# Side-chain preferences of a minibinder against an Aspergillus RlpA-like protein

The target was an Aspergillus protein containing an RlpA-like double-psi beta-barrel domain, and the sequence used may represent only one domain of it. Its binding site combined strands and short helical segments with loops that presented aromatic, aliphatic and charged side chains.

Target sequence: MRIIHVLPVLAATLAAGRNLLIGTTEGCGSNKYGPDWYVWYDDMPNCAGKDIGPVNSYLNYGICDRRTMLNGTSVSFTGCTHRHEPFGQGGPPTGALEDGGRTSLLCVPANFPPKKCPSPCRGNPPVTVTTNYICVPRDCSA

The starting design was a 75-residue minibinder that met this site with two helices.

Starting sequence: MSQAEEDAEELQEAKSDYRKGQKELEELLREIRAAKGRGDSEEAEELEEMAGMLRKDLAMLKEKMEEIREFMRRQ

Computed backbone of the complex, before any changes:
């Protein structure tokens, strides 16, 4: 019984807060060099996420070297093994920061089913969005 | 280091990367013209695809710089 009560409390807590999702999608144009990073909040409309560029980038490096404005919130990523490594070699994120660090998130791997979204490119067939990480608010005391 | 100092440093780094990428794109476009002049259509096509990816990187860097400037204005 107590294990069951803990699970509903955790689910309600996660559902009450907004989580940041990090995944991949197809971009416009050639995919010869692989997918693009795709980020969204779980309280946003479905498929309203933001493409923040190729996973394998020469000038934008890994995900921890990227910063973007997502639905009015400045978002950056932390915990990669290396920074300024080209072609996605910096490693996976373990965290994220909102609005310059006013909110800190813990990122862990996610295994959600892929979903289909309309292509951002006019006339293209639907693209597949894959979820790689879910980022949850850290305890403020941490 | 303060948030403002970190933002300014990140902005300057993005500007430097953008200038580097512009120079590399110019060189790549010259190589594309040279390959076309030799009639090497296979090489020209590969170089054009690389140029497309580099333009995508430059667009991202430009967006990043504008987002950093916007965030700094709000502070």

All structures and outcomes were computed rather than measured, each effect being judged by comparing predicted interfaces. Every variant was built on, and compared with, the best design so far, termed the template. Substitutions always refer to binder residues.

## The second helix along the target's loops and strands

The first variant carried L61->M in the second helix, where the leucine only grazed target L59 and N60. It showed poorer predicted binding and was set aside. The methionine settled against target L59, but binder Q3, E67 and I68 lost packing against target G100, M69 and R67, respectively. The longer side chain may have gained its local contact by shifting the binder elsewhere.

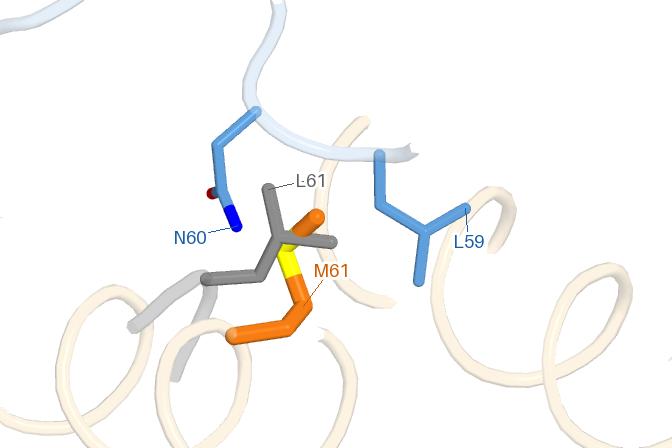
L61->M beside target L59 and N60, with the old side chain in gray, the new one in orange and target residues in blue. The close-ups each come from a single predicted structure, whose polar contacts are dashed; the discussion ignores those that don't recur across predictions.

Q3->K and D57->N were introduced together. Binder Q3 rested against target G100, while D57 hydrogen-bonded to target S57 and the backbone of Y58 and L59. The variant's predicted affinity decreased sharply, and no reliable bound arrangement emerged. A neutral amide might hold that loop less well than a carboxylate, although the effects of the two substitutions could not be separated.

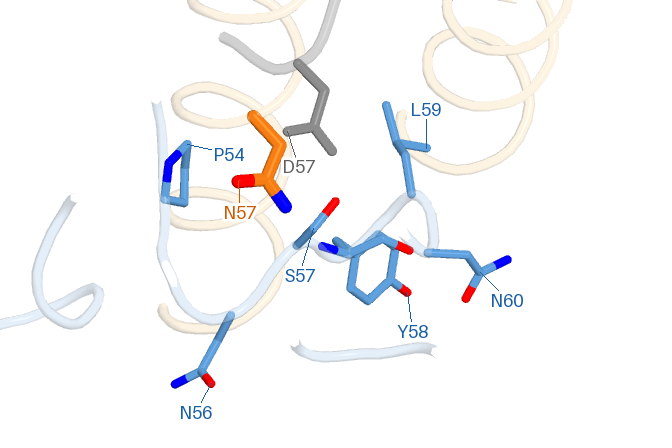
D57->N with target P54 and the loop from N56 to N60.

E67->D shortened a second-helix acid that formed a salt bridge with target K50 and hydrogen bonds to target T68 and the M69 backbone. The substitution greatly improved predicted binding, and this variant became the template. Aspartate kept the same interactions, and binder E70 now lay against target M69. The shorter side chain probably held the helix more snugly against the strand, with less flexibility to lose on binding.

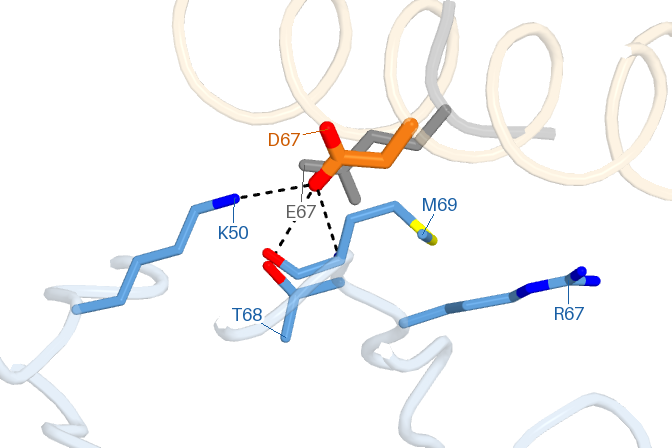
E67->D among target K50, R67, T68 and M69.

## Around target R67 and Y58

E10->F was paired with K64->E. Binder E10, in the first helix, formed a salt bridge with target R67, and K64, in the second, hydrogen-bonded to the backbone of target D65. With these substitutions, affinity was expected to decrease, so neither was kept. F10 lay against the arginine, while E64 made only glancing contacts. The exchange of specific polar interactions for looser ones plausibly explained the decline.

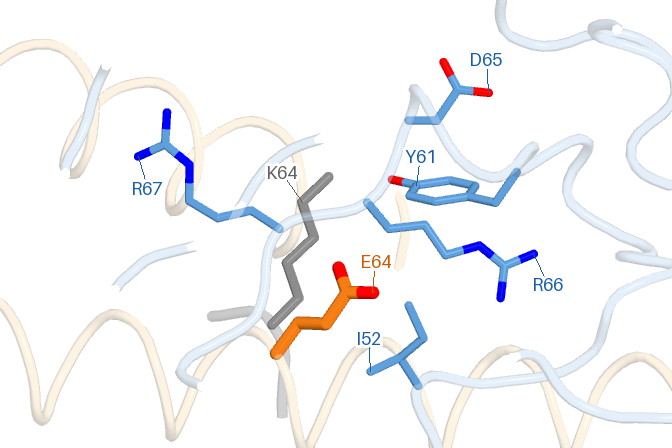
K64->E near target I52, Y61, D65, R66 and R67.

The next variant combined D7->L with M50->Y. Binder D7 also formed a salt bridge with target R67, whereas M50 had no stable partner. Relative to the template, predicted affinity increased, and both substitutions were carried forward. L7 rested against target R67, binder Y50 and M53 met target Y58, and binder D17 gained a hydrogen bond to target Y61. Leucine may have suited the arginine's aliphatic stem, and tyrosine may have helped bury the target's aromatic ring, but neither could be credited alone.

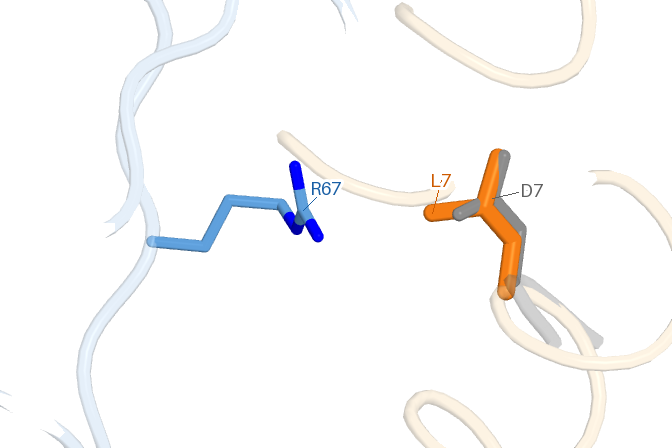
D7->L beside target R67.

The binder was then altered by L54->V, at a second-helix leucine touching target Y58 and L59. Its modelled grip stayed about as it was, and the template was retained. Valine reached target Y58 but no longer L59, which suggested that the latter contact was dispensable at this position.

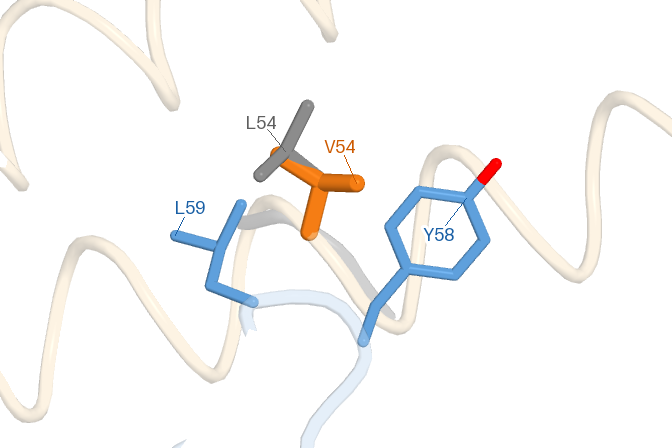
L54->V facing target Y58 and L59.

E10->F and K64->E were tried again, now on the template containing L7 and Y50, replacing the same links to target R67 and D65. The variant showed much poorer predicted binding. F10 again leaned on the arginine, E64 engaged target K50 and T68, and binder E6 formed a salt bridge with target R67. However, binder E24 lost target Y58 and binder K56 lost target Y33, so the new polar contacts may have come at the expense of the overall fit.

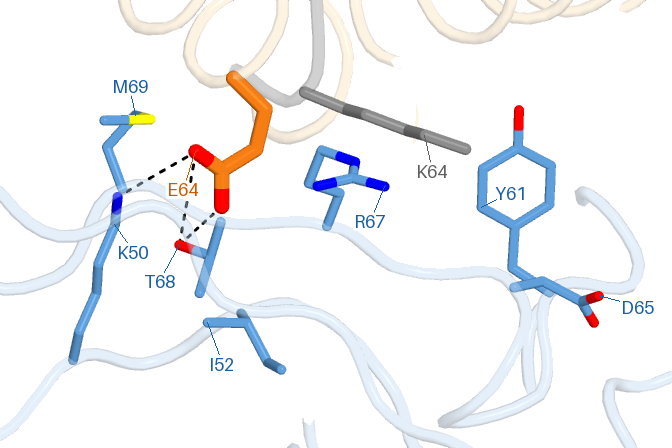
K64->E with target K50, D65, T68 and neighbouring residues.

I68->V trimmed a second-helix residue that only brushed target R67. The variant's predicted affinity was essentially maintained, and the template stayed unchanged. Valine made similarly faint contact, while binder R74 gained packing against target G72. Position 68 appeared too peripheral for one methyl group to matter.

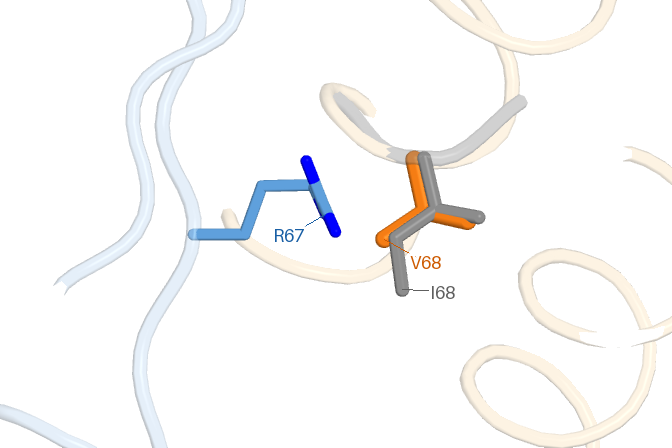
I68->V near target R67.

## The central face of the second helix

M60->V replaced a methionine lying against target G53 and Y61. The substitution greatly weakened predicted binding and was discarded. Valine touched target R66 instead of the former partners. A short, beta-branched side chain probably could not follow this surface as the flexible methionine did, and valine is also less favorable within a helix.

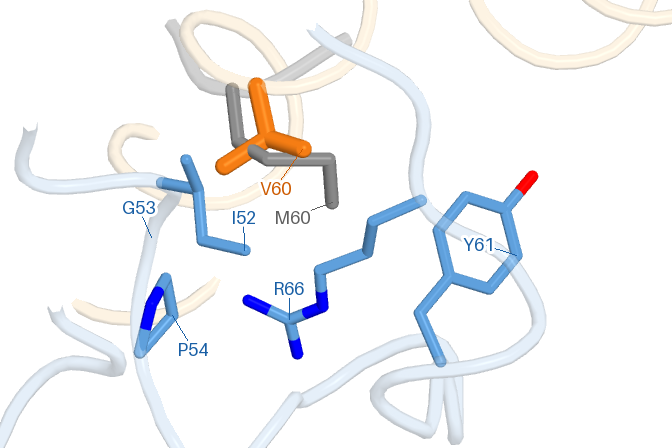
M60->V among target I52, G53, P54, Y61 and R66.

M53->F was combined with the reversion D67->E. Binder M53 contacted target Y33 and Y58, and D67 engaged target K50, T68 and M69. With this pair, affinity was expected to fall steeply, and the template was kept. F53 retained both tyrosines and E67 retained the salt bridge, but the hydrogen bond to target T68 disappeared, and binder E70 and R74 left target M69. The earlier single substitution at position 67 implicated the longer acid, without excluding a cost from phenylalanine.

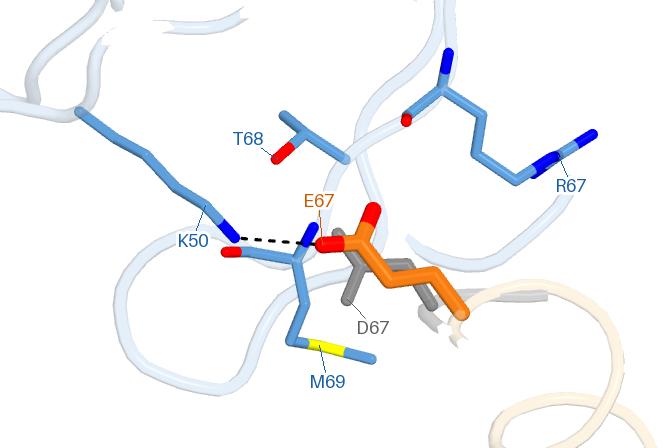
D67->E among target K50, R67, T68 and M69.

## The first helix and the margins of the site

E10->F was next paired with I68->V, changing the acid that bridged to target R67 and the isoleucine that skirted it. With the template as reference, predicted affinity decreased greatly, and the variant was dropped. It could not be placed on the target with confidence, so no new contacts could be assigned. Because I68->V alone had been neutral, replacement of the glutamate was the likelier cause.

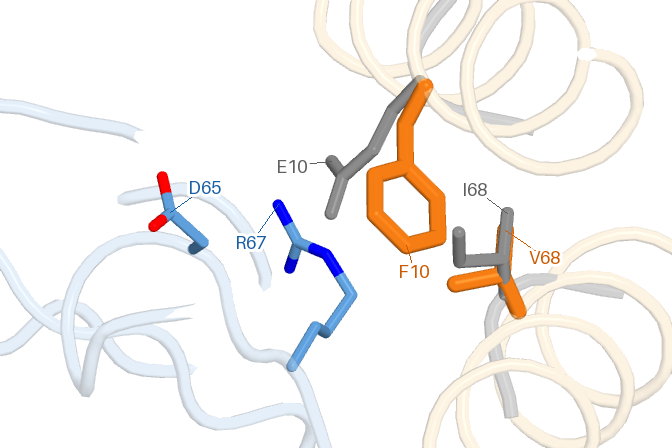
E10->F and I68->V laid onto the template's pose, near target D65 and R67.

The first helix was altered by E10->D and L28->M, at the partner of target R67 and at a leucine that grazed target Y58. The binder's modelled grip was thereby loosened considerably, and neither change was adopted. D10 preserved the salt bridge and M28 found no lasting contact, while binder Y50 and D57 lost packing against target Y58. A shorter acid might have pulled the binder out of register, although M28 could also have contributed.

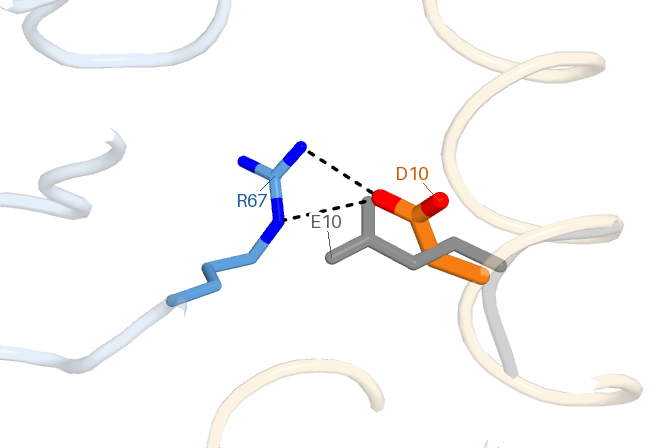
E10->D beside target R67.

E13->R and L58->F changed a glutamate hydrogen-bonded to target H84 and a second-helix leucine at the fringe of target L59. This variant showed far poorer predicted binding and was not retained. R13 still bonded to the histidine, and F58 had no consistent partner. Binder Y50 moved from target Y58 to Y33 and F87, and binder E24 lost its hydrogen bond to Y58. Disturbance around that tyrosine was a possible cause, attributable to either substitution.

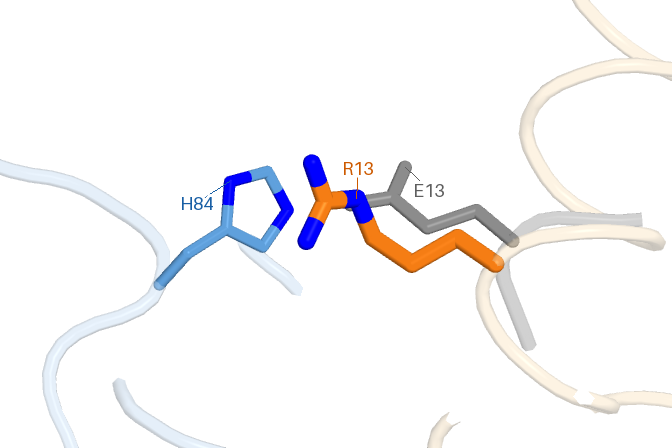
E13->R beside target H84.

## From target D36 to the M69 patch

L28->F was combined with K56->S. Binder L28 scarcely reached target Y58, whereas K56 formed a salt bridge with target D36 and lay along Y33 and P54. The variant's predicted affinity decreased markedly, leaving the template in place. F28 now pressed against target Y58, but S56 kept only P54. The added aromatic contact apparently could not replace the charge and reach of lysine.

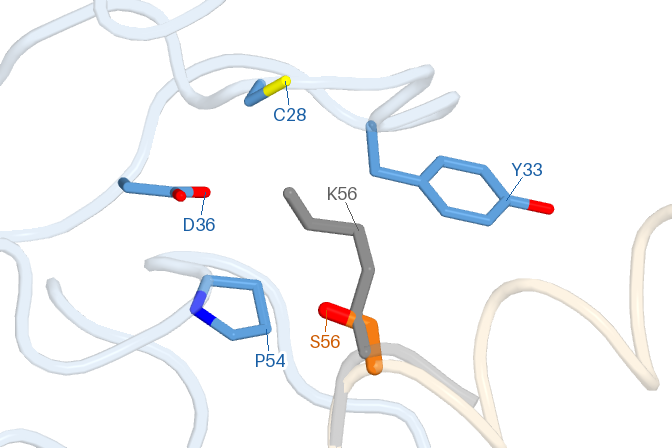
K56->S with target C28, Y33, D36 and P54.

L54->I and F71->W altered separate parts of the second helix. The leucine touched target Y58 and L59, and the phenylalanine sat among target M69, S74, D99 and G100. The pair weakened predicted binding and was set aside. I54 lost target L59, W71 lost target G100, and binder Y50 and M53 both left target Y58. Since valine at position 54 had given up L59 without evident cost, the larger ring or the rearrangement around Y58 seemed the better explanation.

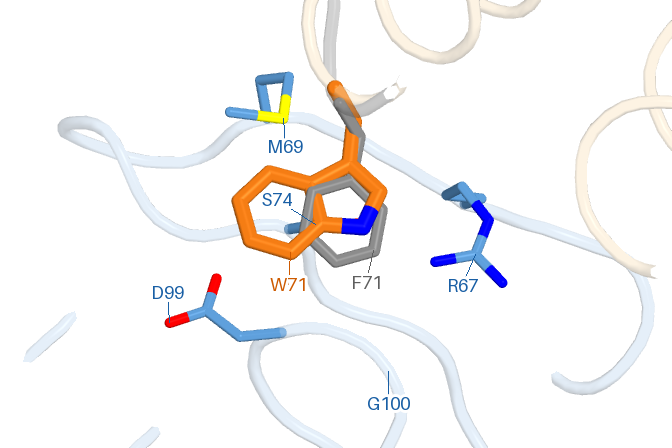
F71->W among target R67, M69, S74, D99 and G100.

D67->N and F71->Y changed the acid paired with target K50 and the nearby ring, both of which contacted target M69. With these substitutions, affinity was expected to decrease greatly, and neither was carried forward. N67 lacked the salt bridge and bonded instead to target S74 and the T68 backbone, while Y71 kept only target D99 and G100. Binder E70 and R74 also lost M69. Removing the charge, adding the hydroxyl, or both had probably unseated this end of the helix.

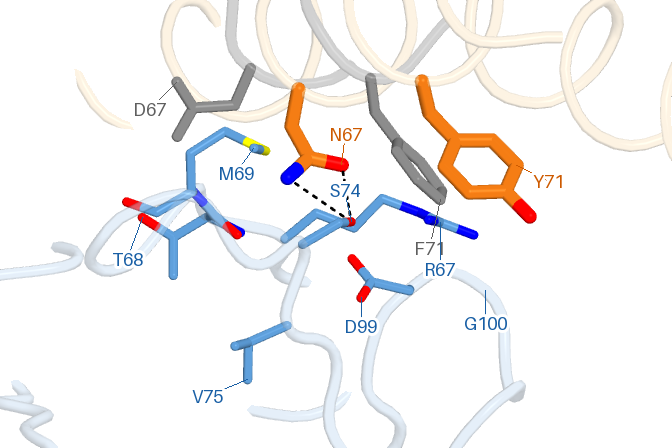
D67->N and F71->Y with target residues including T68, M69, S74, D99 and G100.

L28->K and K56->R replaced the leucine bordering target Y58 and the lysine that engaged target D36, Y33 and P54. Compared with the template, predicted affinity decreased, so the variant was discarded. R56 kept the salt bridge and the proline contact but not target Y33, K28 had no steady partner, and binder Y50 and D57 lost packing on target Y58. Positive charge alone may not have reproduced the fit of lysine at position 56, although the effect of K28 was unresolved.

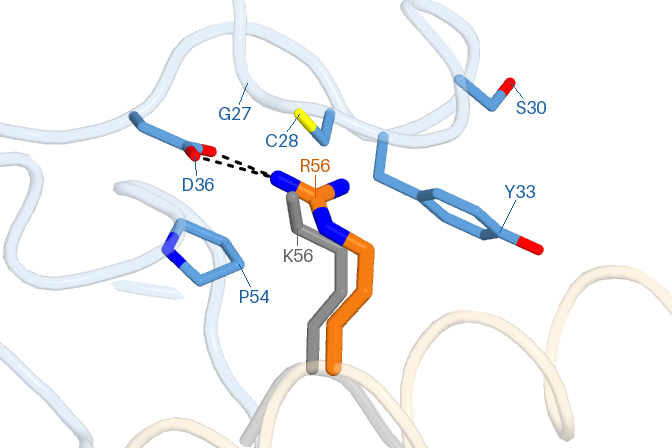
K56->R with target Y33, D36, P54 and neighbouring residues.

## The target segment from G53 to Y61

G21->W and M60->F placed an aromatic ring on each helix. The glycine had hardly touched target L59, and the methionine lay against target G53 and Y61. The binder's modelled grip was loosened, and the template was retained. W21 covered target Y58 and L59, and F60 spread along target D51 to P54, but binder E24 lost target Y58 and binder K56 lost target Y33. The added bulk seemed to displace established interactions as it created new ones.

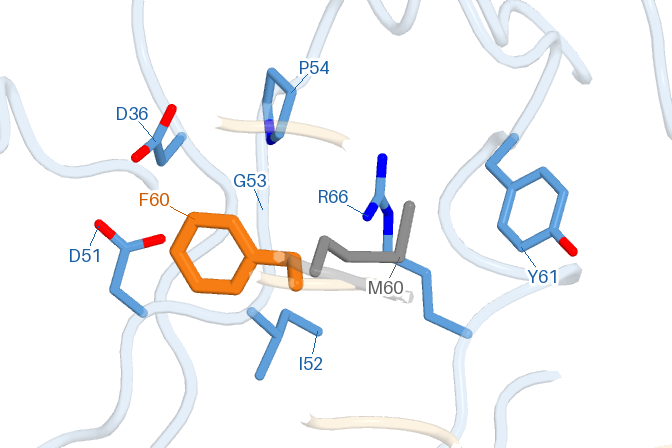
M60->F with target D51, I52, G53, P54, Y61 and nearby residues.

D57->P replaced the aspartate that hydrogen-bonded to target S57 and the backbone of Y58 and L59. The variant showed much poorer predicted binding and was not adopted. Proline touched target P54 and L59 and made a backbone hydrogen bond to target N60, but the carboxylate's network was gone. That loss, perhaps compounded by distortion of the helix, was the likely cause, consistent with the earlier variant containing asparagine here.

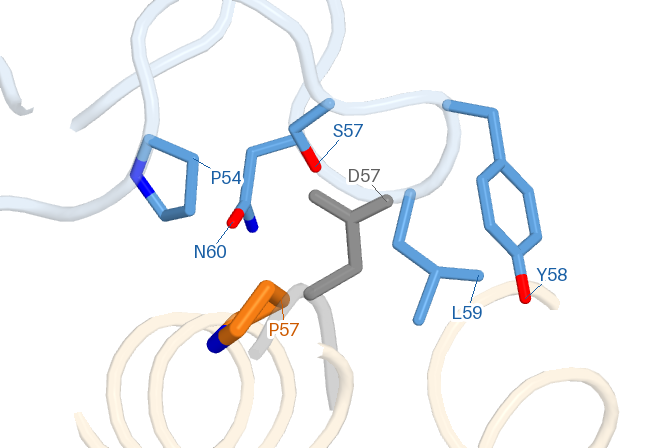
D57->P beside target P54, S57, Y58, L59 and N60.

## The interface as a whole

The best design carried E67->D, D7->L and M50->Y. It had a confidently modelled interface and was predicted to bind far better than the starting design.

Final sequence: MSQAEELAEELQEAKSDYRKGQKELEELLREIRAAKGRGDSEEAEELEEYAGMLRKDLAMLKEKMEDIREFMRRQ

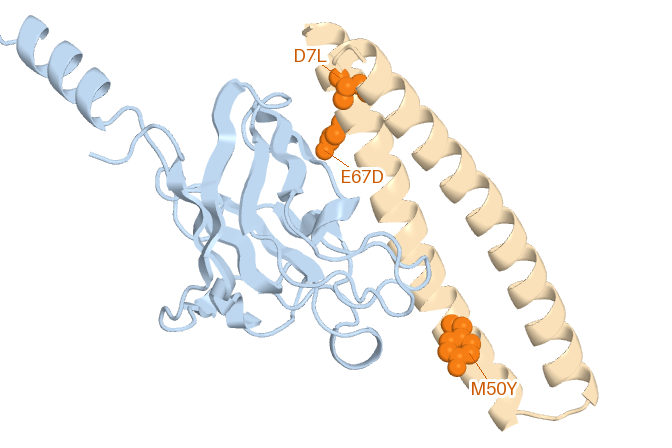
The final complex, with the target in pale blue, the binder in pale orange and the side chains changed by D7->L, M50->Y and E67->D as orange spheres.

The predictions favored an interface carried mainly by the second helix. The clearest preferences, each supported by a single substitution, were aspartate at binder position 67 against target K50, T68 and M69, aspartate at 57 against the target loop from S57 to L59, and a long, flexible methionine at 60. Leucine was also preferred to methionine at 61. Paired substitutions gave more tentative support to lysine at 56 for target D36, glutamate at 10 for target R67, lysine at 64 for the target D65 backbone, and phenylalanine at 71 beside target M69. Leucine at 7 and tyrosine at 50 were favored together, while positions 54 and 68 tolerated valine.

The predictions argued against lengthening the acid at 67, removing the interface charges at 10, 56, 57 or 67, and adding bulk that displaced existing contacts. Many poorer variants lost interactions with target Y58 or M69 even as they gained others. On this evidence, the favored binder kept both of those residues covered and met the polar groups around them with side chains of matching length as well as charge.